User: What is the target, and what kind of site does it offer?

Advisor: It is a DUF930 domain-containing protein from Hyphomicrobiales, possibly just one domain of it. The site spans helices, strands and loops, mixing nonpolar patches with acidic and basic side chains. All structures and binding changes discussed here are computed predictions, not experimental observations.

User: Here is the target: MVKPSRMLSERVLDDPRSKNARKELSALAPADQVEQLCNLEAMAQVGAWSKELLPDRVVAYAMADTKMVGNDFSADGAALHSQRVWYQLKFKCELSPDHKKVAAFEFMVGEPIPKEDWGEHSLPDENGSLD

And here is the starting design, a 75-residue minibinder: LAEIVRSLKAEFARLKAERKRVEEELARLGRPDPELDARIEELKRMNQEVVALIQYYQGGGLYELGKEIHEIINQ

A model of the two together, with the target as the first chain:
Amino acid sequence: MVKPSRMLSERVLDDPRSKNARKELSALAPADQVEQLCNLEAMAQVGAWSKELLPDRVVAYAMADTKMVGNDFSADGAALHSQRVWYQLKFKCELSPDHKKVAAFEFMVGEPIPKEDWGEHSLPDENGSLD
Amino acid sequence: LAEIVRSLKAEFARLKAERKRVEEELARLGRPDPELDARIEELKRMNQEVVALIQYYQGGGLYELGKEIHEIINQ
């Protein structure tokens, strides 16, 4: 597991380009807000860590249910999209007590998910197809 | 959000199954049929729209921002 010392999601959300994302996130149910905030941290952290990956989507529940225990959101079977490929992703996301910020984060980028398996996990290909 | 995506996946499967039935009907007919051809194309288009909705809801408010993250963290 990679455990960065500096959280990135607040900086990303404060950027002017995130105005619509802030509005859409605030309209989600509380549990979905936590999931999406943690997904944002995952994309930012993997992008900062990797010289080659350009993460732009995460599906936290793609291959396993997520878990929330106290302030700890865990995704043991997430999928990360970068440059037309879905990768296995595992992450642990600790939230502030009010659940509005990421306080700690760790992750592991796994192998590419075989393209023949994307459909069963509802992961679209570059043509927007599940076939 | 996951429940919405699951419903959309079920709709995708239903539309795909209907398209397959229409394709089989056309094959049994053994001649061109413009109405059946049009129905097949409509079902393909509807399936593309369902997948677009799946992508939207999987993004959960972050779909467009995801494309900007690299630039934001490197500025």

How do they fit together?

Advisor: The binder's third helix lays Leu62, Leu65, Ile69, Ile72 and Ile73 against a largely helical target surface. Its second helix reaches the target's Val59 and the loop around Pro124, while its first helix adds scattered polar and nonpolar contacts. This is our initial working design, the best so far, against which the next design is compared.

User: What does Q58F in the second helix do?

Advisor: Predicted affinity stays about the same. Binder Gln58 rests on target Val59 and hydrogen-bonds to the backbone of Ser122. With phenylalanine the binder shifts, and the ring meets target Leu28, Asp32, Glu35 and Gln36. New packing may offset the lost hydrogen bond. The substitution is not kept.

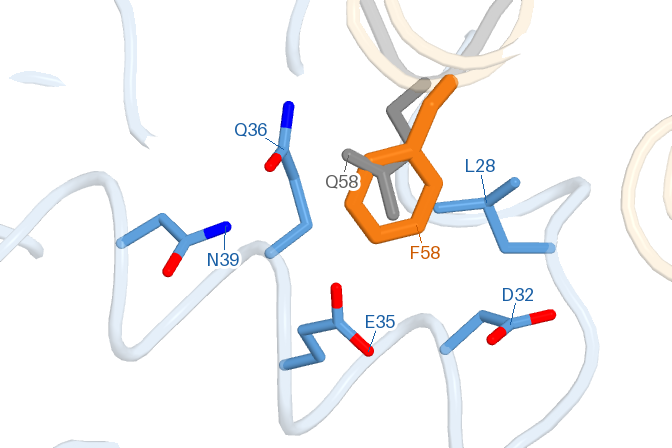
Q58F, with the old side chain in gray overlaid on the new pose, the new one in orange, and target residues including Leu28, Glu35 and Gln36 in blue. Only one of the repeated predictions is pictured each time, with dashes for its possible hydrogen bonds; the text goes by what most predictions agree on, which may be fewer bonds.

User: What about Q55A together with Q58Y?

Advisor: The pair is predicted to weaken binding. In a shifted pose, binder Tyr58 touches target Leu28 and Gln36 and hydrogen-bonds to Glu35. Binder Gln55 lies against target Pro124, whereas Ala55 only grazes Arg57. Shortening that side chain may cost useful packing, but the effects cannot be separated.

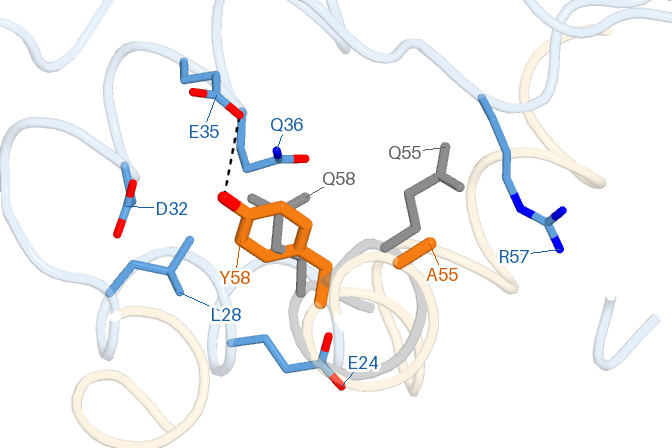
Q58Y and Q55A near target Leu28, Glu35, Gln36 and Arg57, with the old binder overlaid on the new pose.

User: And Q58V with H70M in the third helix?

Advisor: This design is expected to be a weaker binder. The pose moves, and binder Val58 contacts target Leu28 and Gln36 with a side chain that cannot hydrogen-bond. Binder position 70 trades target Leu54 for Gly47. Either substitution could be responsible, and the starting sequence remains the working design.

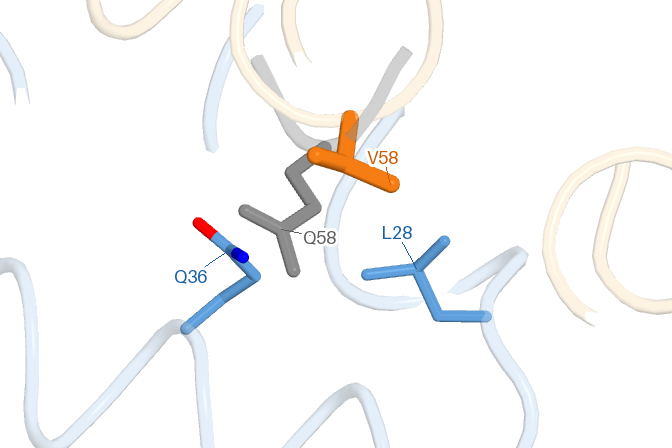
Q58V beside target Leu28 and Gln36, with the old binder overlaid on the new pose.

User: What happens with N47Q in the second helix?

Advisor: Predicted affinity rises, and this becomes the working design. Binder Asn47 has no stable target contact, and the longer Gln47 merely brushes target Ser122, so local contacts do not explain the gain. The binder also repositions: its Ala2 moves from target Tyr61 to Leu28, and its Lys9 gains a salt bridge to target Asp32. That may contribute, although similar shifts bring no net gain in the earlier designs.

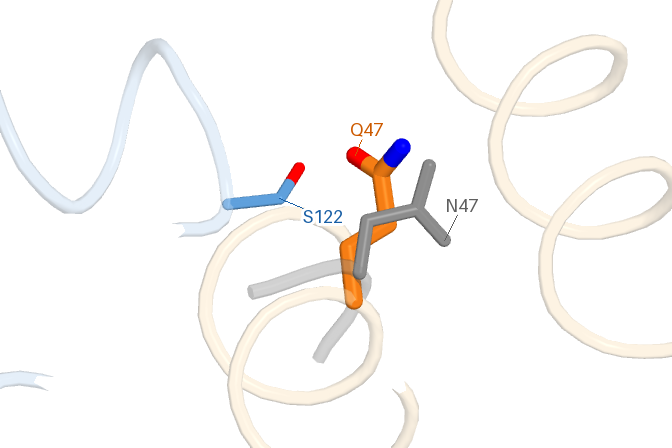
N47Q near target Ser122, with the old binder overlaid on the new pose.

User: How does V51L, a turn along that helix, fare?

Advisor: Predicted affinity falls sharply. Binder Val51 sits against target Val59 and Pro124. Leucine keeps Val59 but exchanges Pro124 for target Tyr61 and Ser122, while binder Lys44 and Gln48 lose their packing against target Gly119. The extra bulk probably disturbs the fit of this helix.

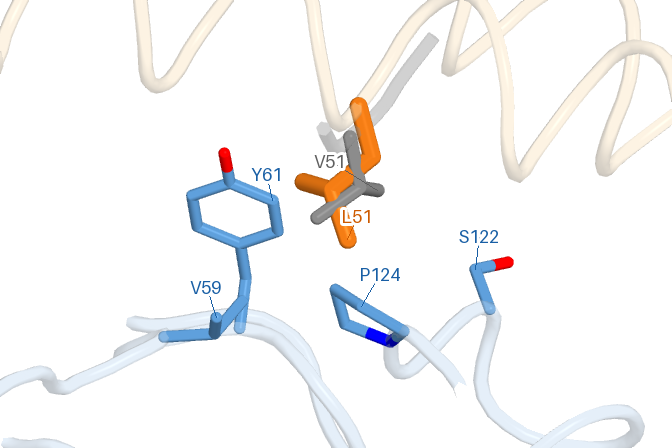
V51L among target Val59, Tyr61, Ser122 and Pro124.

User: What about V51A, combined with E68L in the third helix?

Advisor: These are expected to hurt greatly. Binder Ala51 gives up target Val59 and Pro124 and hardly reaches Ser122. The salt bridge from binder Lys44 to target Glu120 disappears, as does binder Gln55's hydrogen bond to the target backbone. Binder Leu68 makes fuller contact with target Arg17 than glutamate does. A cavity at position 51 is a plausible cause, though it is not isolated here.

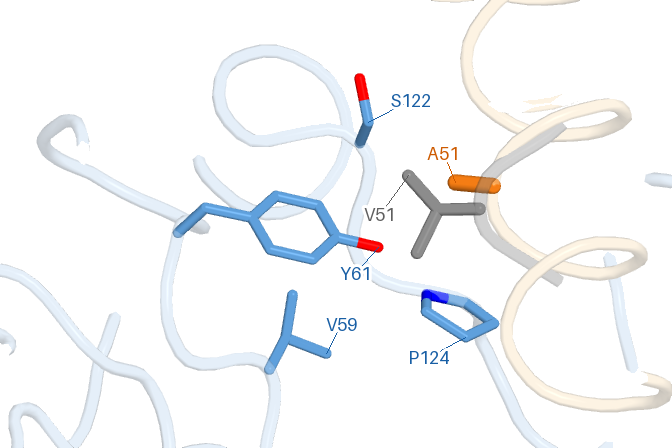
V51A with target Val59, Tyr61, Ser122 and Pro124.

User: What do K9Y in the first helix and Q58T do together?

Advisor: They are predicted to weaken binding severely, and no reliable pose emerges. In the working design, binder Lys9 forms salt bridges with target Asp32 and Glu35, while binder Gln58 hydrogen-bonds to target Glu35 and Gln36. Removing the positive charge and shortening the polar side chain may undo the match to this acidic patch, but the new contacts are unknown.

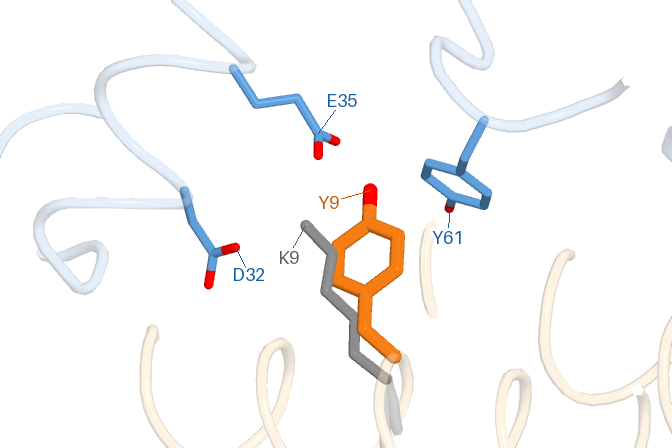
K9Y laid onto the earlier design's pose, near target Asp32, Glu35 and Tyr61.

User: And A2V with F12T, both in the first helix?

Advisor: The result is expected to be a much weaker binder. Binder Phe12 lies against target Tyr61 and Ser122, whereas Thr12 only skims Leu130. Binder position 2 moves from target Leu28 to Tyr61, and the shifted pose breaks binder Lys9's salt bridges. Either the missing ring or the bulkier valine could favor this arrangement.

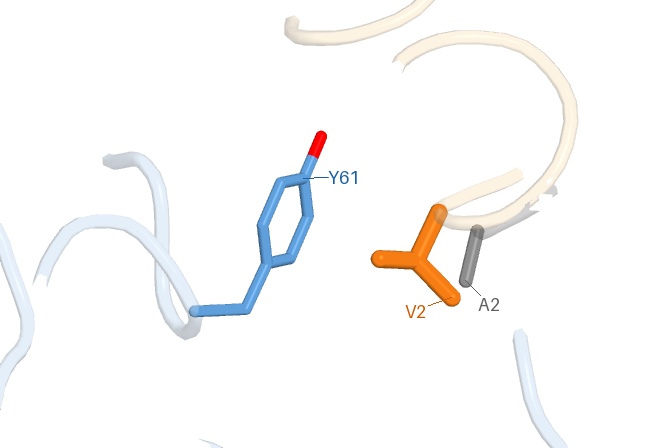
A2V beside target Tyr61, with the old binder overlaid on the new pose.

User: What does I73V do near the end of the third helix?

Advisor: It leaves predicted affinity essentially unchanged. Binder Ile73 contacts target Leu8, Ala44, Gly47 and Ala48, and the shorter valine retains only Leu8. Gains elsewhere, including a hydrogen bond from binder Tyr63 to target Arg57, may compensate. The working design keeps isoleucine.

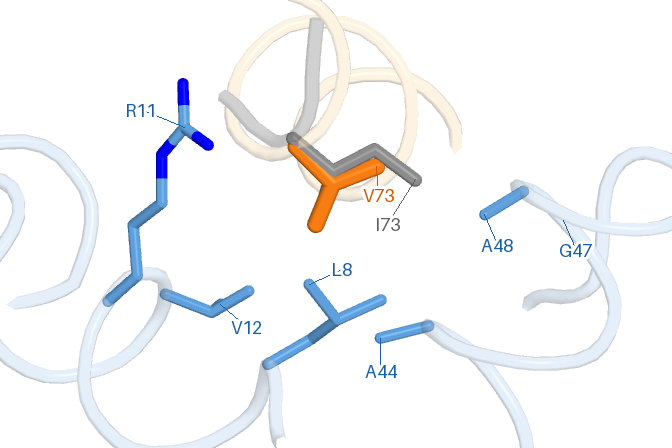
I73V near target Leu8, Ala44, Gly47 and Ala48.

User: How about A52M in the second helix?

Advisor: It is expected neither to help nor to hurt. Binder Ala52 touches target Pro124, and methionine extends that contact to Leu130. Perhaps the added burial only repays the cost of ordering a flexible side chain against a loop. Alanine stays.

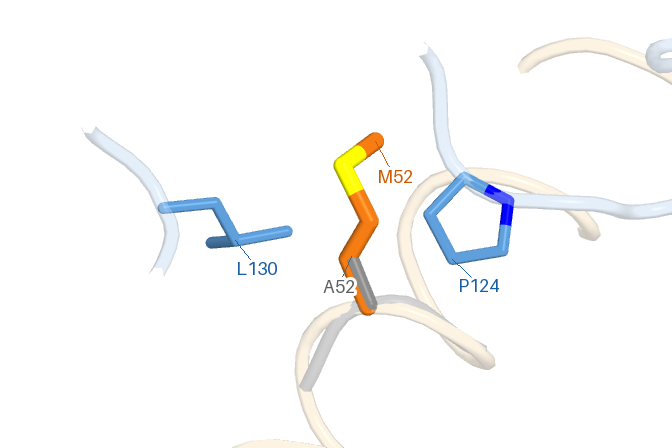
A52M beside target Pro124 and Leu130.

User: What comes of G61S and N74H, at opposite ends of the third helix?

Advisor: Together they are predicted to strengthen binding. Binder Gly61 hydrogen-bonds to target Glu24 through its backbone. Serine keeps that bond, adds another through its hydroxyl, and nestles against target Asn20 and Ala21. Binder Asn74 has no consistent partner, and His74 just grazes target Gly47 and Ala48. Serine's contacts offer a plausible explanation, but neither substitution appears alone. Both join N47Q in the working design.

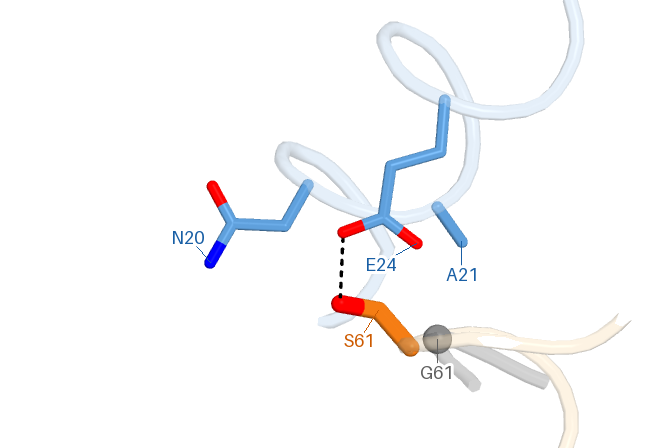
G61S beside target Asn20, Ala21 and Glu24.

User: What about Q48Y in the second helix?

Advisor: Predicted affinity falls steeply. Binder Gln48 contacts target Gly119 and Ser122 and hydrogen-bonds to the backbone of Leu123. Tyrosine keeps Ser122 but reaches toward target Pro124 and Leu130, bonding to the backbone of Ser129 instead. Binder Phe12, Arg19 and Lys44 also lose packing along this stretch, suggesting that glutamine supports a loop arrangement that the ring disrupts.

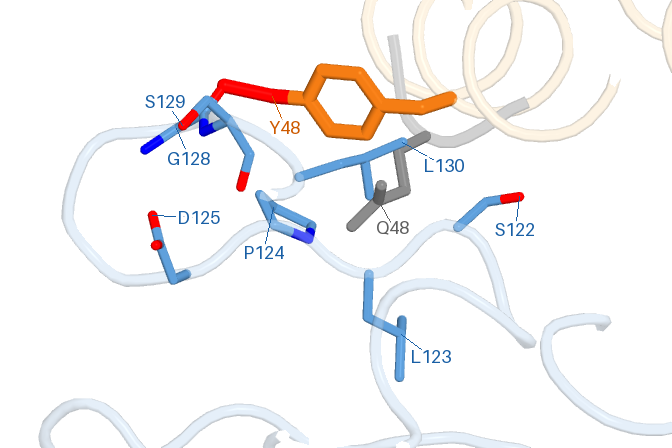
Q48Y along the target loop containing Ser122, Leu123, Pro124, Ser129 and Leu130.

User: What if Q47N restores the original residue?

Advisor: Predicted affinity holds roughly level. Either amide barely reaches target Ser122, and binder Val51 gains a contact with that serine. Glutamine therefore seems dispensable in this background, despite its earlier benefit, so a substitution's value can depend on the surrounding sequence. The working design retains Gln47.

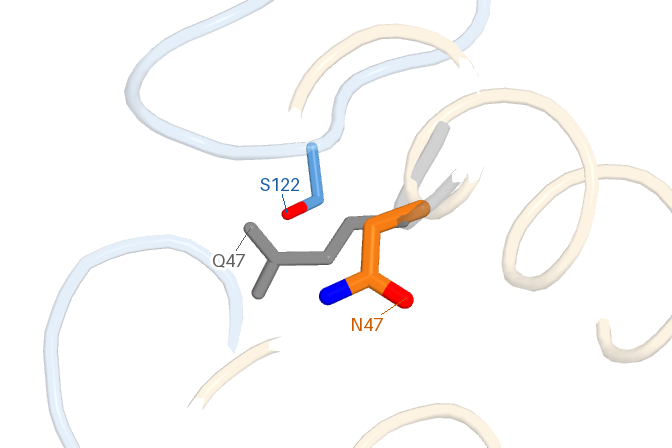
Q47N near target Ser122.

User: How do Y63L and H70Q in the third helix fare?

Advisor: They are expected to hurt. Binder Tyr63 lies across target Gln36, Met43 and Arg57, hydrogen-bonding to Gln36 and the backbone of Val58. Leucine retains only the Arg57 contact. Binder position 70 leaves target Leu54 for Gly47 and a hydrogen bond to the backbone of Ala48. Losing tyrosine's ring and hydroxyl may be the cost, although the histidine substitution could also matter.

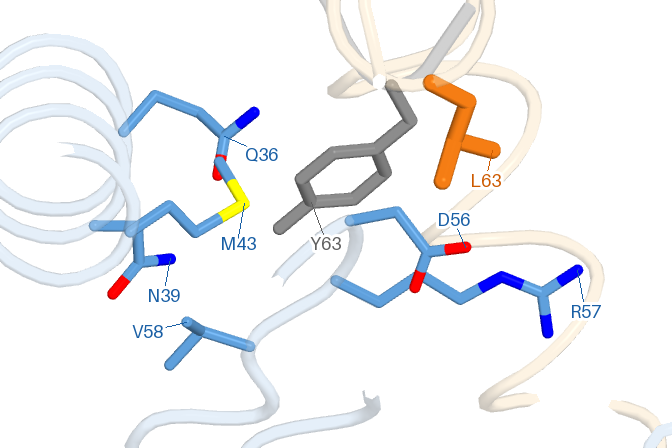
Y63L among target Gln36, Met43, Arg57 and Val58.

User: What does Q47I do?

Advisor: It is predicted to weaken binding. Binder Ile47 makes fuller contact with target Ser122 than glutamine does, but the first helix suffers: binder Phe12 loses target Ser122, binder Lys16 loses its salt bridge to target Asp65, and binder Arg19 loses packing against target Glu120. Branching close to the backbone may make isoleucine awkward here.

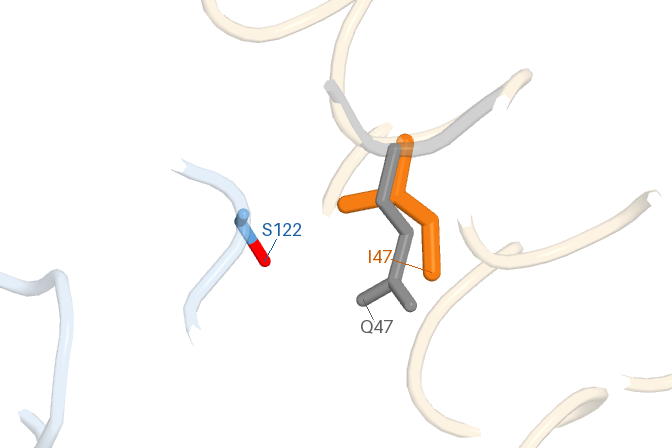
Q47I beside target Ser122.

User: And the charge reversal E68K?

Advisor: Predicted affinity falls. Binder Glu68 rests against target Arg17, while lysine finds no lasting contact, plausibly because the positive charges repel. Binder Tyr63 also loses its hydrogen bond to target Gln36. New bonds from binder Gln75 to target Asp15 and Arg17 apparently do not make up the difference.

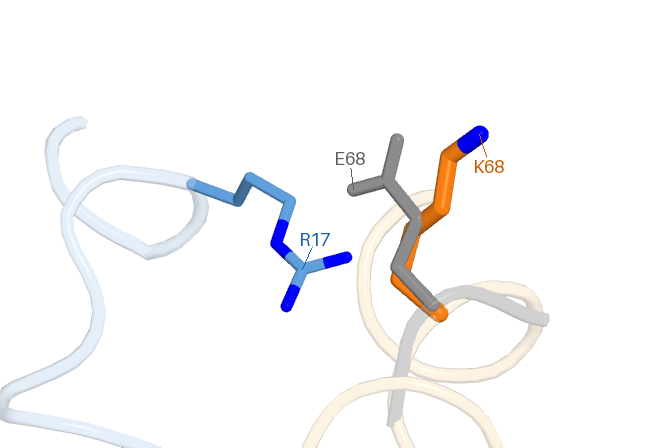
E68K near target Arg17.

User: What happens with Q47R and Q58R together?

Advisor: This is expected to be a far weaker binder, with no dependable pose from which to read contacts. Binder Gln47 scarcely meets the target, but binder Gln58 fits against target Leu28 and hydrogen-bonds to Glu35 and Gln36. Arginine might be too long there despite the nearby negative charge, though either substitution could be responsible.

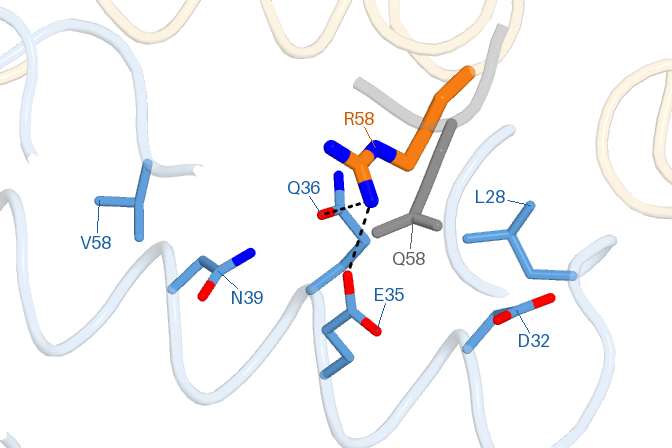
Q58R near target Leu28, Asp32, Glu35 and Gln36.

User: How about Q47M?

Advisor: There is little change in predicted affinity. Like glutamine, binder Met47 only brushes target Ser122. Elsewhere, binder Gln48 gains packing against target Leu123, while binder Arg19 loses packing against target Glu120. An amide seems unnecessary at this position, but methionine is not carried forward.

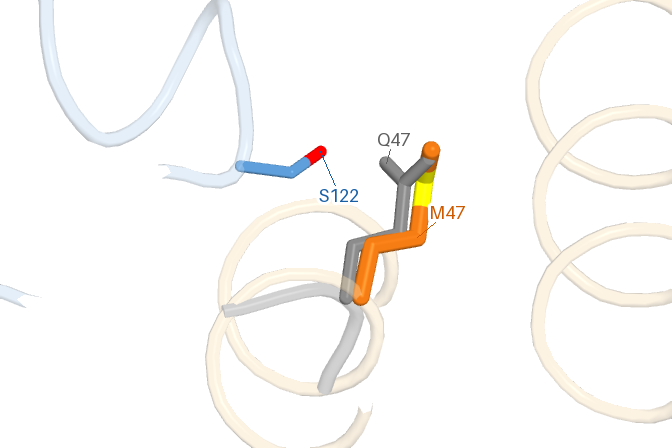
Q47M near target Ser122.

User: What does I72Y in the third helix do?

Advisor: The substitution is expected to hurt. Binder Ile72 fits among target Arg11, Val12, Asp15 and Arg17. Tyrosine keeps only Val12 and Arg17, and binder Glu68 loses its contact with that arginine. The long, flat ring probably suits this space less well than a compact aliphatic side chain.

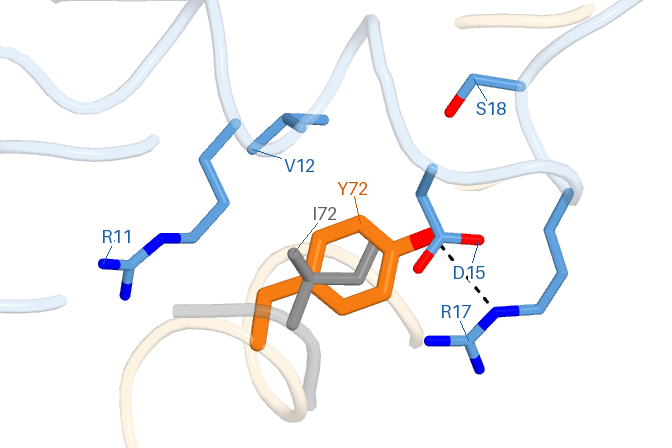
I72Y among target Arg11, Val12, Asp15 and Arg17.

User: Which design is best overall?

Advisor: It is the working design carrying N47Q, G61S and N74H. It is expected to be a much stronger binder than the start, and its interface is predicted with confidence.

Its sequence is: LAEIVRSLKAEFARLKAERKRVEEELARLGRPDPELDARIEELKRMQQEVVALIQYYQGGSLYELGKEIHEIIHQ

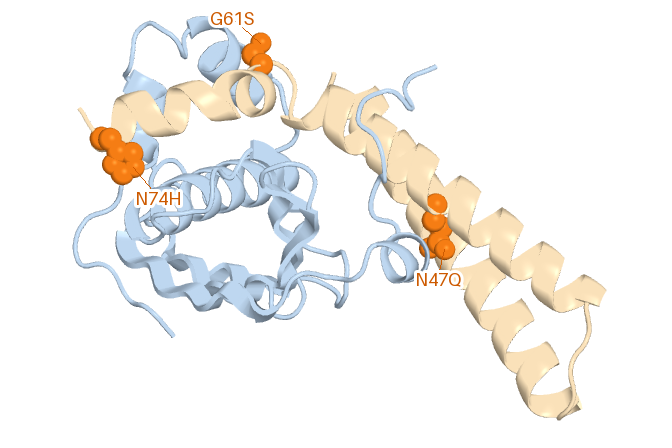
The whole final complex, with the target in pale blue, the binder in pale orange, and side chains that differ from the start as orange spheres.

User: So what does this target want from a binder?

Advisor: The predictions favor a nonpolar face on the binder's third helix, formed by Leu62, Leu65, Ile69, Ile72 and Ile73, with valine tolerated at 73. Around it they favor polar partners: binder Ser61 for target Glu24, binder Tyr63 for target Gln36, and binder Glu68 and Glu71 for target Arg17. The support for that serine and tyrosine comes from paired substitutions.

On the second helix, they favor glutamine at 48 to bond with the target's loop backbone, and a valine-sized side chain at 51. The target's patch of Asp32, Glu35 and Gln36 is met by binder Lys9 and Gln58, although phenylalanine at 58 is tolerated in the starting design. Binder positions 47 and 52 both accept methionine.

The predictions argue against tyrosine at binder position 48 or 72, leucine at 51, isoleucine at 47 and lysine at 68. Paired substitutions also suggest caution about shrinking binder Val51 or replacing Lys9, Phe12 or Gln58. A new contact is favored only when the rest of the interface does not pay more for it.